Biochemist: The target is the 3-deoxy-D-manno-octulosonate 8-phosphate phosphatase KdsC from Saprospirales.

Target sequence: MLKHSSFLDITTFIFDVDGVFTDSQVLVMENGDLLRSMNTRDGQAVKMALHAGYNIVIITKGLSEGVRKRFENLGVAHIYDKVDKKASAFEHFVRLKNISKKEVLYLGDDIPDLEIYPLSGISACPADGSFDNLNQADYICRLKGGMGCVREVIEKVMRIQGKWNF

Starting minibinder sequence: SEKELEEAIDELFAEVEQLFDEYLEDELRDIEKFEEKVKEEVEEFIEKNFSKEERKQYSFNYDPEVDGDAMNFRIRIRKKH

Predicted starting complex, target first:
Amino acid sequence: MLKHSSFLDITTFIFDVDGVFTDSQVLVMENGDLLRSMNTRDGQAVKMALHAGYNIVIITKGLSEGVRKRFENLGVAHIYDKVDKKASAFEHFVRLKNISKKEVLYLGDDIPDLEIYPLSGISACPADGSFDNLNQADYICRLKGGMGCVREVIEKVMRIQGKWNF
Amino acid sequence: SEKELEEAIDELFAEVEQLFDEYLEDELRDIEKFEEKVKEEVEEFIEKNFSKEERKQYSFNYDPEVDGDAMNFRIRIRKKH
């Protein structure tokens, strides 16, 4: 039996933060300089999805007031930070909204995300995700974490559903 | 501390992203006004997170590169040695 992994069924995107919205790297140049960067393409896609009626959820083991503020500014209402078990947050949200797990696209890049892959309708992994994640995800992004993979999956779903409108 | 600096950078990024959102919503899309607001946020970030003595020991370079409806914001903190 085929896993129910149609992009047509997706109503909800659930994202990790580190390695998904970020490249998981602090760029330390050879001379000791600190270089940090942020790109708005993923955030713009999040806003478009929210406007079109999709659910956007953040599940992260990390805790950062700035990261939470970023997502709140984008209009994300469902942020699970400092989680111990990502699957517990996933189950909580699905039950809270009374939605089918088949409707969920989950994008995660590392081992803690693997517990959610079999629970979601579509599991996705950035191009530079963990070896284990790359071998188990339903969809491998063409783009890397922090480099547009979030927008890639949002735009893909919304185009397939005919909702990528501006 | 290093943790405090990371949190401050994340907050700066959130503020700059919000400013860009306002720029995109503005009918005029005044890039000079946007760049001035980013400058003010970066100056406030520096003032809050680096002492007067530390500011003499570091250079701060930033670039809010706008590309259509997207922006890439970079900040470099370089020790002057």

Structural biologist: All structures and binding effects discussed here are predicted by computation, not measured in a laboratory.

Biochemist: What do E6Q, D10Q and E17H, in the binder's first helix, do in the first trial?

Structural biologist: Computed binding falls sharply, and no reliable complex emerges. Binder Glu6 only grazes the target, but Asp10 and Glu17 form salt bridges with target Arg36 and Arg70, respectively. Removing three acids near these arginines may sacrifice too much charge attraction.

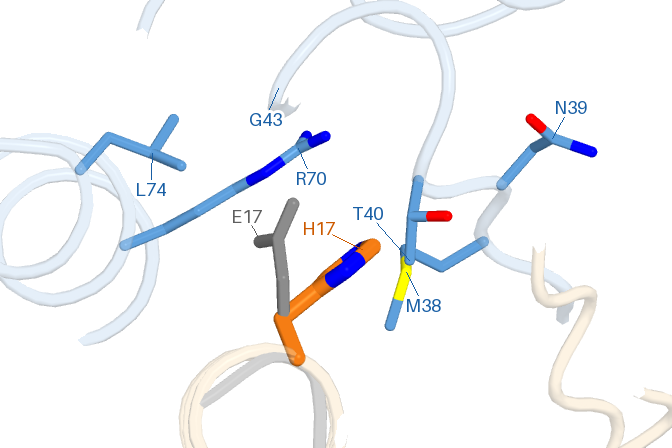
E17H is overlaid on the earlier pose near target Met38 and Arg70, with the old side chain gray, the new one orange and target residues blue. Each close-up shows one of several predicted models, with close polar atoms joined by dashes; the description keeps to bonds found in a majority of the models.

Biochemist: What about I9F and D10N in that helix, with R74E in the third strand?

Structural biologist: This variant outperforms the start in silico and becomes the best design so far. Binder Phe9 and Glu74 keep their predecessors' packing against target Arg36 and Ser37. Asn10 gives up the Arg36 salt bridge but still hydrogen-bonds to target Ser64. Binder Glu7 gains hydrogen bonds to Ser64 and the target's Gly66 backbone, while Glu15 gains packing against target Lys69. The helix may sit better, though no single replacement can take the credit.

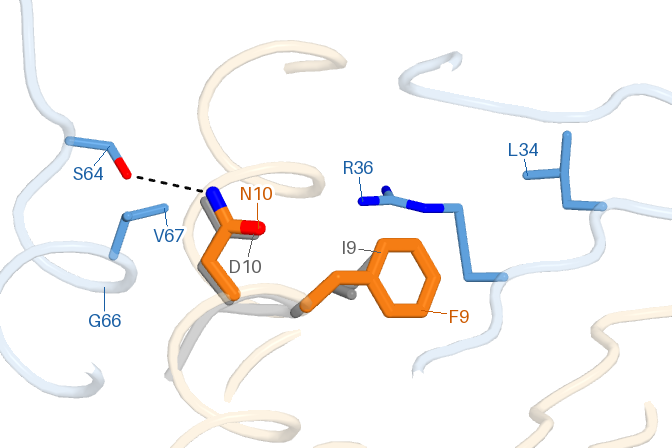
D10N and I9F are shown with target Arg36, Ser64, Gly66 and Val67.

Biochemist: On that design, how do helix replacements N10D and E25Q fare with I77L in the strand?

Structural biologist: They are predicted to be strongly deleterious, leaving the binder's placement uncertain. Gln25 cannot keep Glu25's salt bridge to target Lys47, and Leu77 reshapes a side chain resting on target Leu34. The starting binder docks with Asp10, so that reversal alone is an incomplete explanation.

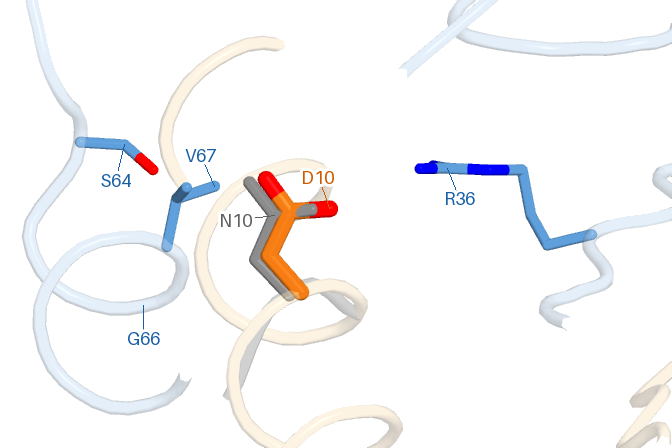
N10D is overlaid on the earlier pose beside target Arg36 and Ser64.

Biochemist: And F13L with E15I, both in the helix?

Structural biologist: That variant is expected to be a much weaker binder, with no dependable docking. Binder Phe13 spreads its ring across target Arg36, Ser37 and Met38, while Glu15 pairs with target Lys69. Leucine probably covers less surface, and isoleucine cannot form a salt bridge.

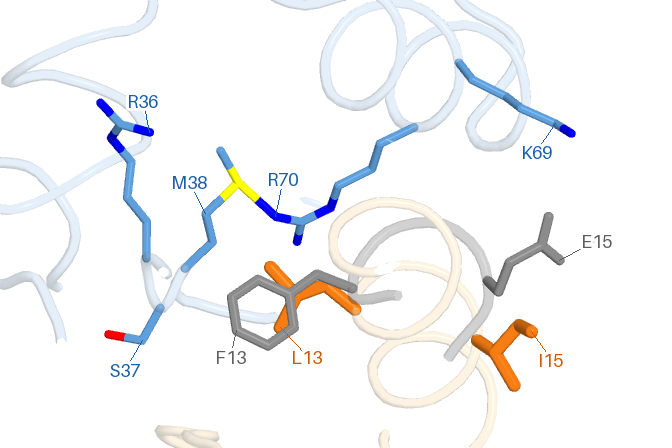
F13L and E15I appear with target Arg36, Ser37, Met38 and Lys69.

Biochemist: What happens with E6D and L24S, toward opposite ends of the helix?

Structural biologist: Computed binding goes down steeply, and the complex is unresolved. Binder Glu6 only brushes target Gln25 and Arg36, as Leu24 does target Gln44, so the contacts explain little. Aspartate and serine both favor helices less, which might matter.

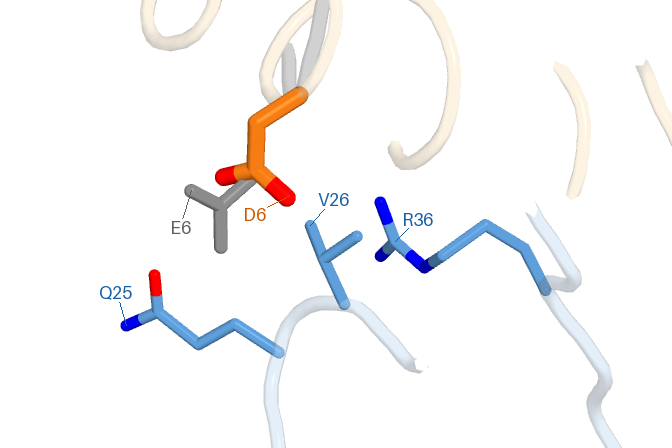
E6D is overlaid on the earlier pose near target Gln25, Val26 and Arg36.

Biochemist: How about A70F and I77L in the strand?

Structural biologist: The pair is predicted to be neutral and is not carried forward. Binder Phe70 packs against target Arg41, Gln44 and Arg151, where alanine makes little contact. Leu77 preserves the packing and backbone hydrogen bond with target Leu34, while binder Asp21 loses packing against target Lys47. More contact at one spot need not improve the whole.

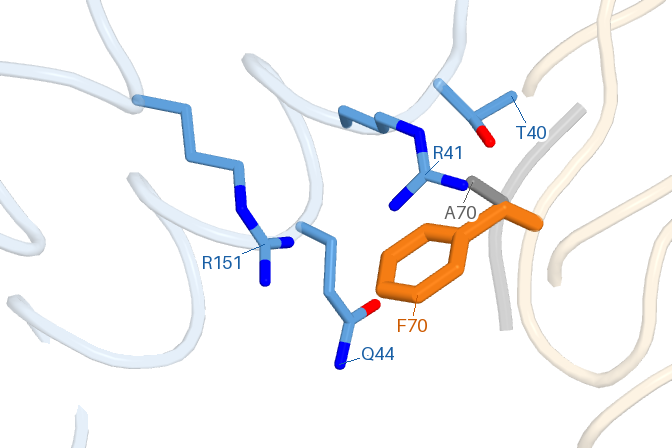
A70F is shown among target Thr40, Arg41, Gln44 and Arg151.

Biochemist: What comes of E11L in the helix and R76F in the strand?

Structural biologist: They underperform badly in silico, giving no trustworthy arrangement. Binder Glu11 hardly reaches the target, but Arg76 lies against target Leu35 and forms a salt bridge with Asp33. Phenylalanine offers bulk without that charge, a plausible cost.

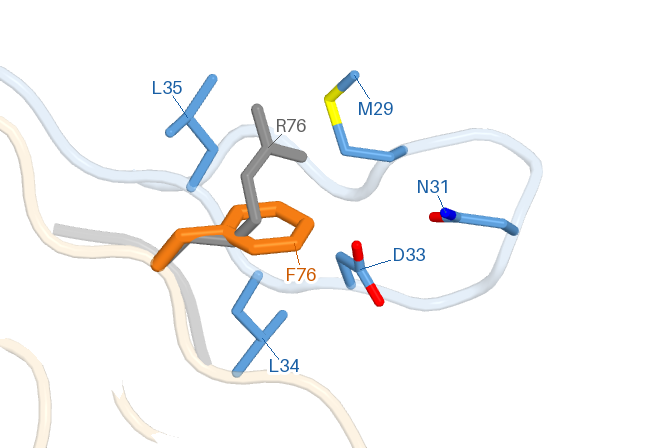
R76F is overlaid on the earlier pose near target Asp33 and Leu35.

Biochemist: And R76V together with the helix replacement F20S?

Structural biologist: This variant is predicted to bind far more weakly, again without a settled position. Valine cannot pair with target Asp33 either, and serine removes the ring that binder Phe20 lays on target Thr40. Either loss could matter.

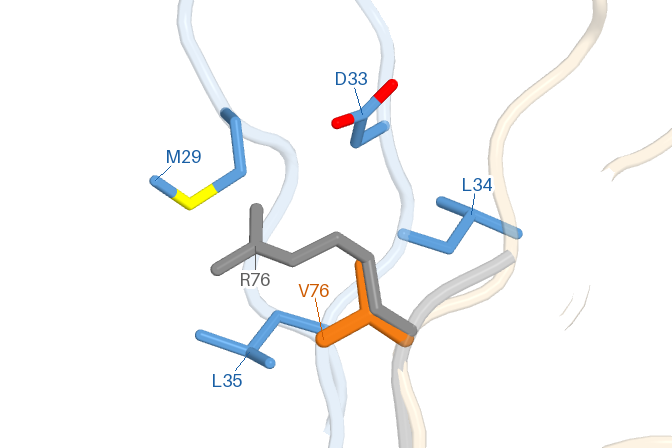
R76V is overlaid on the earlier pose beside target Asp33, Leu34 and Leu35.

Biochemist: What do D21N in the helix and F73I in the strand do?

Structural biologist: Computed binding goes up, and both join the best design so far. Binder Asn21 loses the salt bridge to target Lys47 but still packs there, and adds a hydrogen bond to target Gln44. Ile73 keeps the backbone pairing and packing with target Met38, and its branched shape generally suits strands. Elsewhere, binder Asn10 gains a hydrogen bond to target Arg36 and Glu17 meets target Leu74, while Ile75 loses packing against Arg36. The two replacements' contributions cannot be separated.

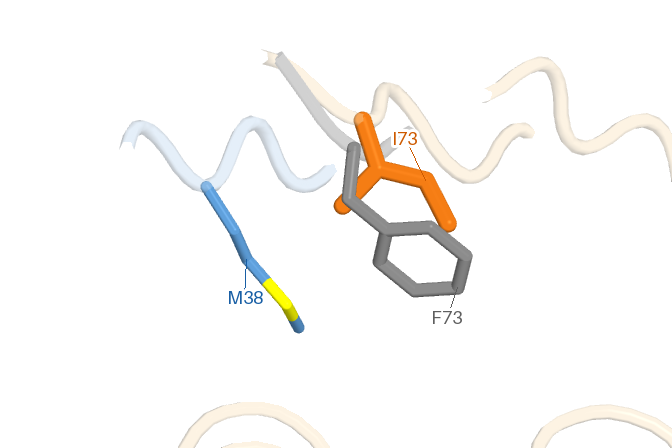
F73I is shown against target Met38.

Biochemist: From there, what about F9K and Q18M in the helix?

Structural biologist: They are predicted to be highly deleterious, with no credible complex. Binder Phe9 rests on target Arg36, so lysine there probably brings like charges together. Methionine also removes the binder amide lying against target Asn73.

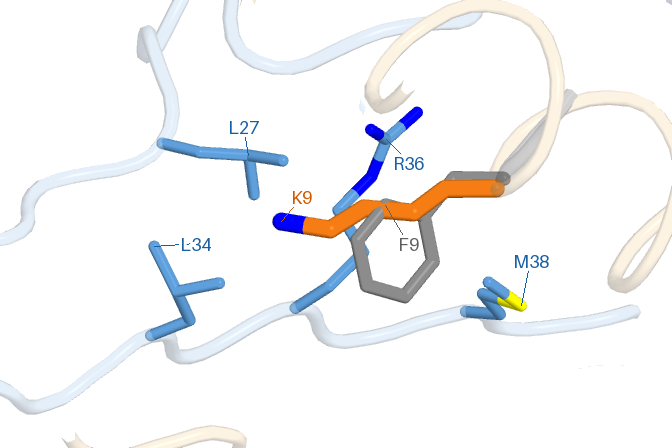
F9K is overlaid on the earlier pose near target Leu34 and Arg36.

Biochemist: How does N10G in the helix fare with R78E in the strand?

Structural biologist: Computed binding drops heavily, and docking becomes uncertain. Glycine removes the binder side chain that hydrogen-bonds to target Arg36 and Ser64, and may loosen the helix. Glu78 puts an acid where arginine meets target Asp33, inviting repulsion.

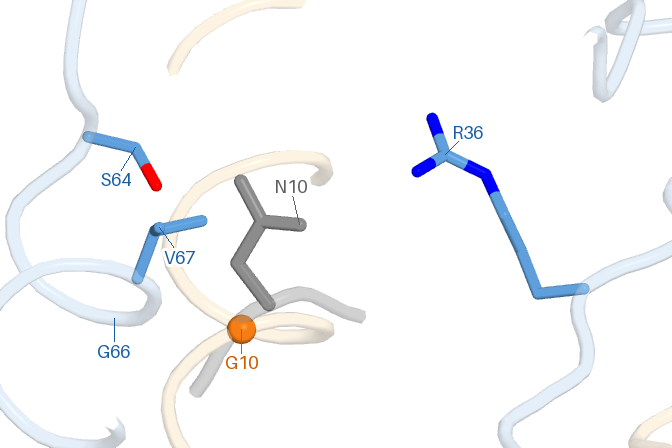
N10G appears with target Arg36, Ser64, Gly66 and Val67.

Biochemist: And E2G, early in the helix, with E74I in the strand?

Structural biologist: The result is expected to be a far weaker binder. Binder position 2 has no lasting target contact either way. Glu74 packs against target Leu35, whereas Ile74 only skims Leu35, Arg36 and Ser37. Looser packing may contribute, but hardly explains so large a fall.

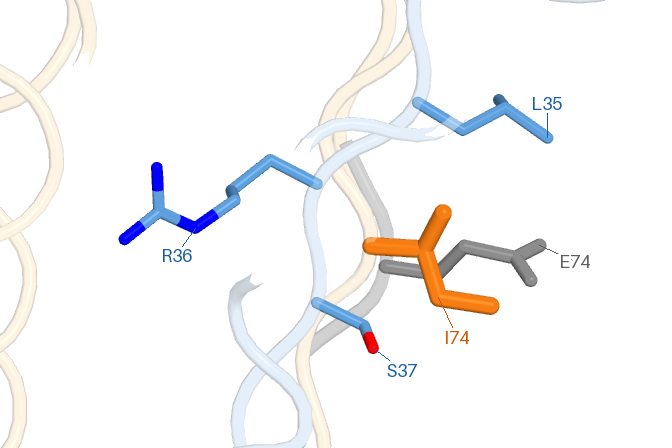
E74I is shown beside target Leu35, Arg36 and Ser37.

Biochemist: What if E74L is paired with F9Y in the helix?

Structural biologist: That underperforms severely in silico, with no reliable placement. Tyrosine adds a hydroxyl to the ring against target Arg36. Both trials with a hydrophobic residue at binder position 74 fare poorly, suggesting that it prefers a polar one, although each includes another replacement.

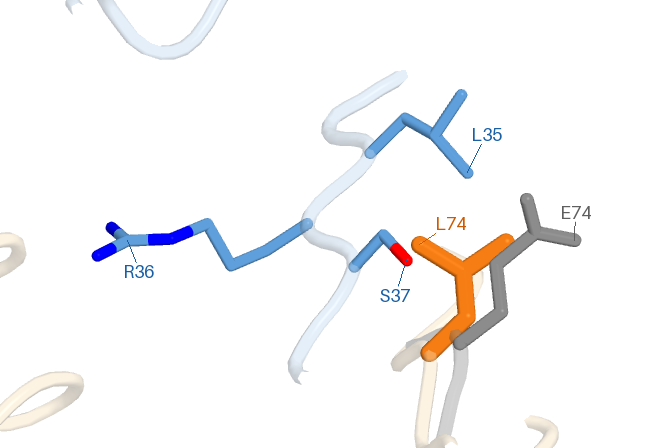
E74L is overlaid on the earlier pose near target Leu35, Arg36 and Ser37.

Biochemist: What about N10D in the helix, now with I75L in the strand?

Structural biologist: The variant is predicted to bind much more weakly, and its position is unresolved. Binder Asn10 hydrogen-bonds to target Arg36 and Ser64, and aspartate lacks its amide donor. Ile75 pairs with Arg36 through the backbone, which leucine could also do, though it favors strands less. The contacts do not settle the cause.

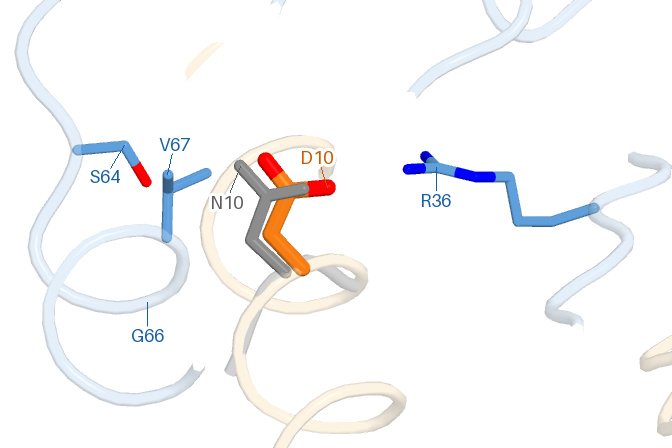
N10D is overlaid on the earlier pose among target Arg36, Ser64, Gly66 and Val67.

Biochemist: How do E11I and E15D in the helix turn out?

Structural biologist: They are predicted to be beneficial, and both enter the best design so far. Binder Asp15 retains the salt bridge to target Lys69. Ile11, like the glutamate before it, only grazes target Gly66, and now also Glu65. Removing an acid near Glu65 might help, but binder Glu7 now sits close to that same negative charge, so the contacts give no clear explanation.

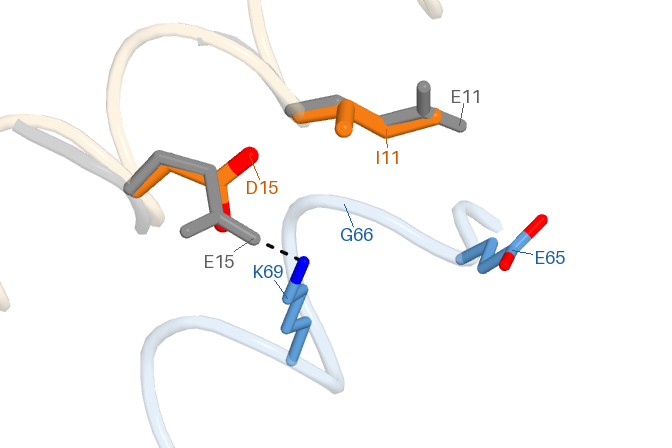
E11I and E15D are shown with target Glu65, Gly66 and Lys69.

Biochemist: On that background, what do helix replacements L5F, E7D and F9N do?

Structural biologist: Computed binding goes down sharply. Binder Glu7 hydrogen-bonds to target Ser64 and the backbone of Glu65 and Gly66, whereas Asp7, apparently too short, just brushes Ser64. Asn9 loses the ring's packing against target Arg36, and binder position 5 stays marginal. Binder Glu74 also loses packing against target Ser37.

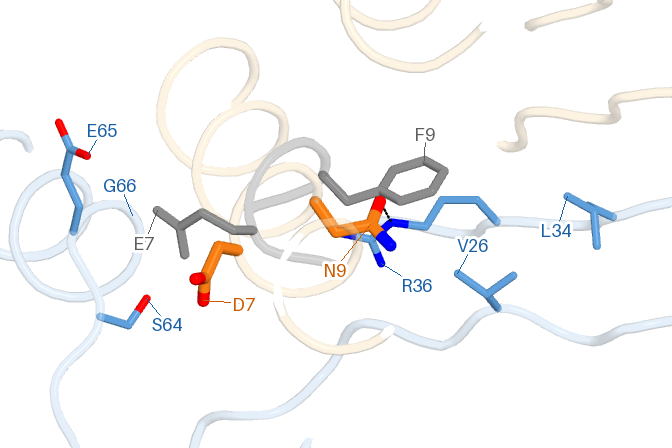
E7D and F9N appear with target Arg36, Ser64, Glu65 and Gly66.

Biochemist: And A14S and E17L in the helix, with I75K in the strand?

Structural biologist: These are predicted to be strongly deleterious, yielding no convincing complex. Serine adds polarity where binder Ala14 nestles against target Lys69 and Arg70. Leu17 cannot keep the salt bridge to Arg70, and Lys75 brings positive charge near target Arg36. Any of these could contribute.

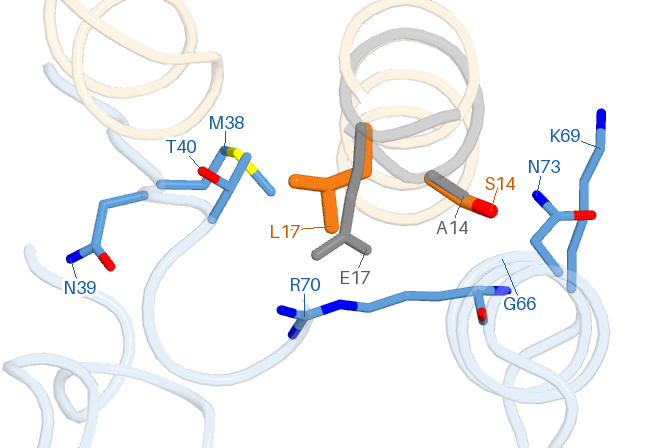
E17L and A14S are overlaid on the earlier pose near target Met38, Lys69 and Arg70.

Biochemist: What happens with F13L in the helix and R78W in the strand?

Structural biologist: This variant is expected to be a much weaker binder. Binder Leu13 keeps the packing against target Met38 but loses it against Arg36 and Ser37. Trp78 touches target Asp33 without arginine's salt bridge, and binder Ile77 loses packing against target Leu34. Both reduced coverage and lost charge pairing probably matter.

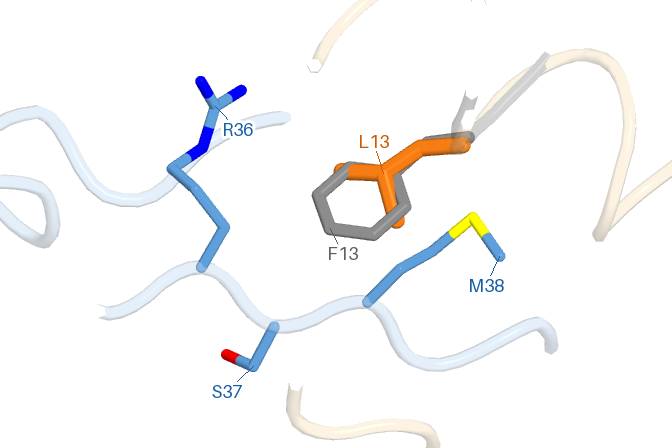
F13L is shown against target Arg36, Ser37 and Met38.

Biochemist: Which design is best overall?

Structural biologist: The one carrying I9F, D10N, E11I, E15D, D21N, F73I and R74E. It is predicted to bind far more tightly than the start, with a confidently modelled interface.

Final sequence: SEKELEEAFNILFADVEQLFNEYLEDELRDIEKFEEKVKEEVEEFIEKNFSKEERKQYSFNYDPEVDGDAMNIEIRIRKKH

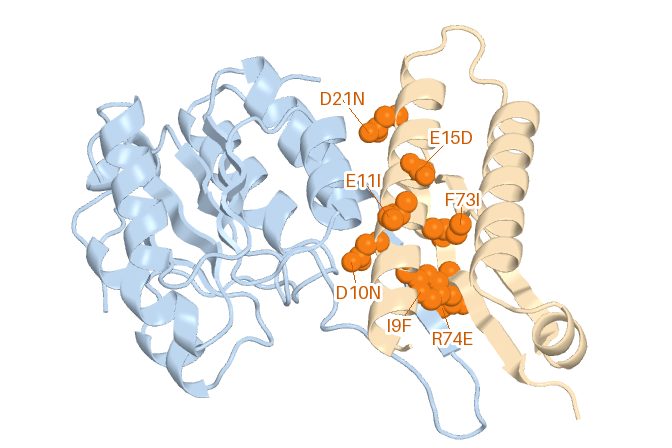
The final complex shows the target in pale blue and the binder in pale orange, with side chains that differ from the start as orange spheres.

Biochemist: What does this target want from a binder?

Structural biologist: The predictions favor a strand and a helix working together. Binder Met71, Ile73, Ile75 and Ile77 pair backbone to backbone with target Thr40, Met38, Arg36 and Leu34, respectively. Along that strand, Arg76 and Arg78 supply positive charge for target Asp33, and Glu74 lies against target Leu35 and Ser37.

On the binder's helix, they favor phenylalanines at 9 and 13 over the target's Arg36 to Met38 stretch, another at 20 against target Thr40, and a small Ala14. The long Glu7 and the amide of Asn10 hydrogen-bond around target Ser64. Acids at binder positions 15, 17 and 25 meet target Lys69, Arg70 and Lys47, with Asn21 also resting on Lys47.

The predictions disfavor variants that shrink those helix rings, shorten Glu7, remove these charge pairs, make position 74 hydrophobic or place lysine near target Arg36. Because the replacements come in groups, each preference at a single position remains an inference.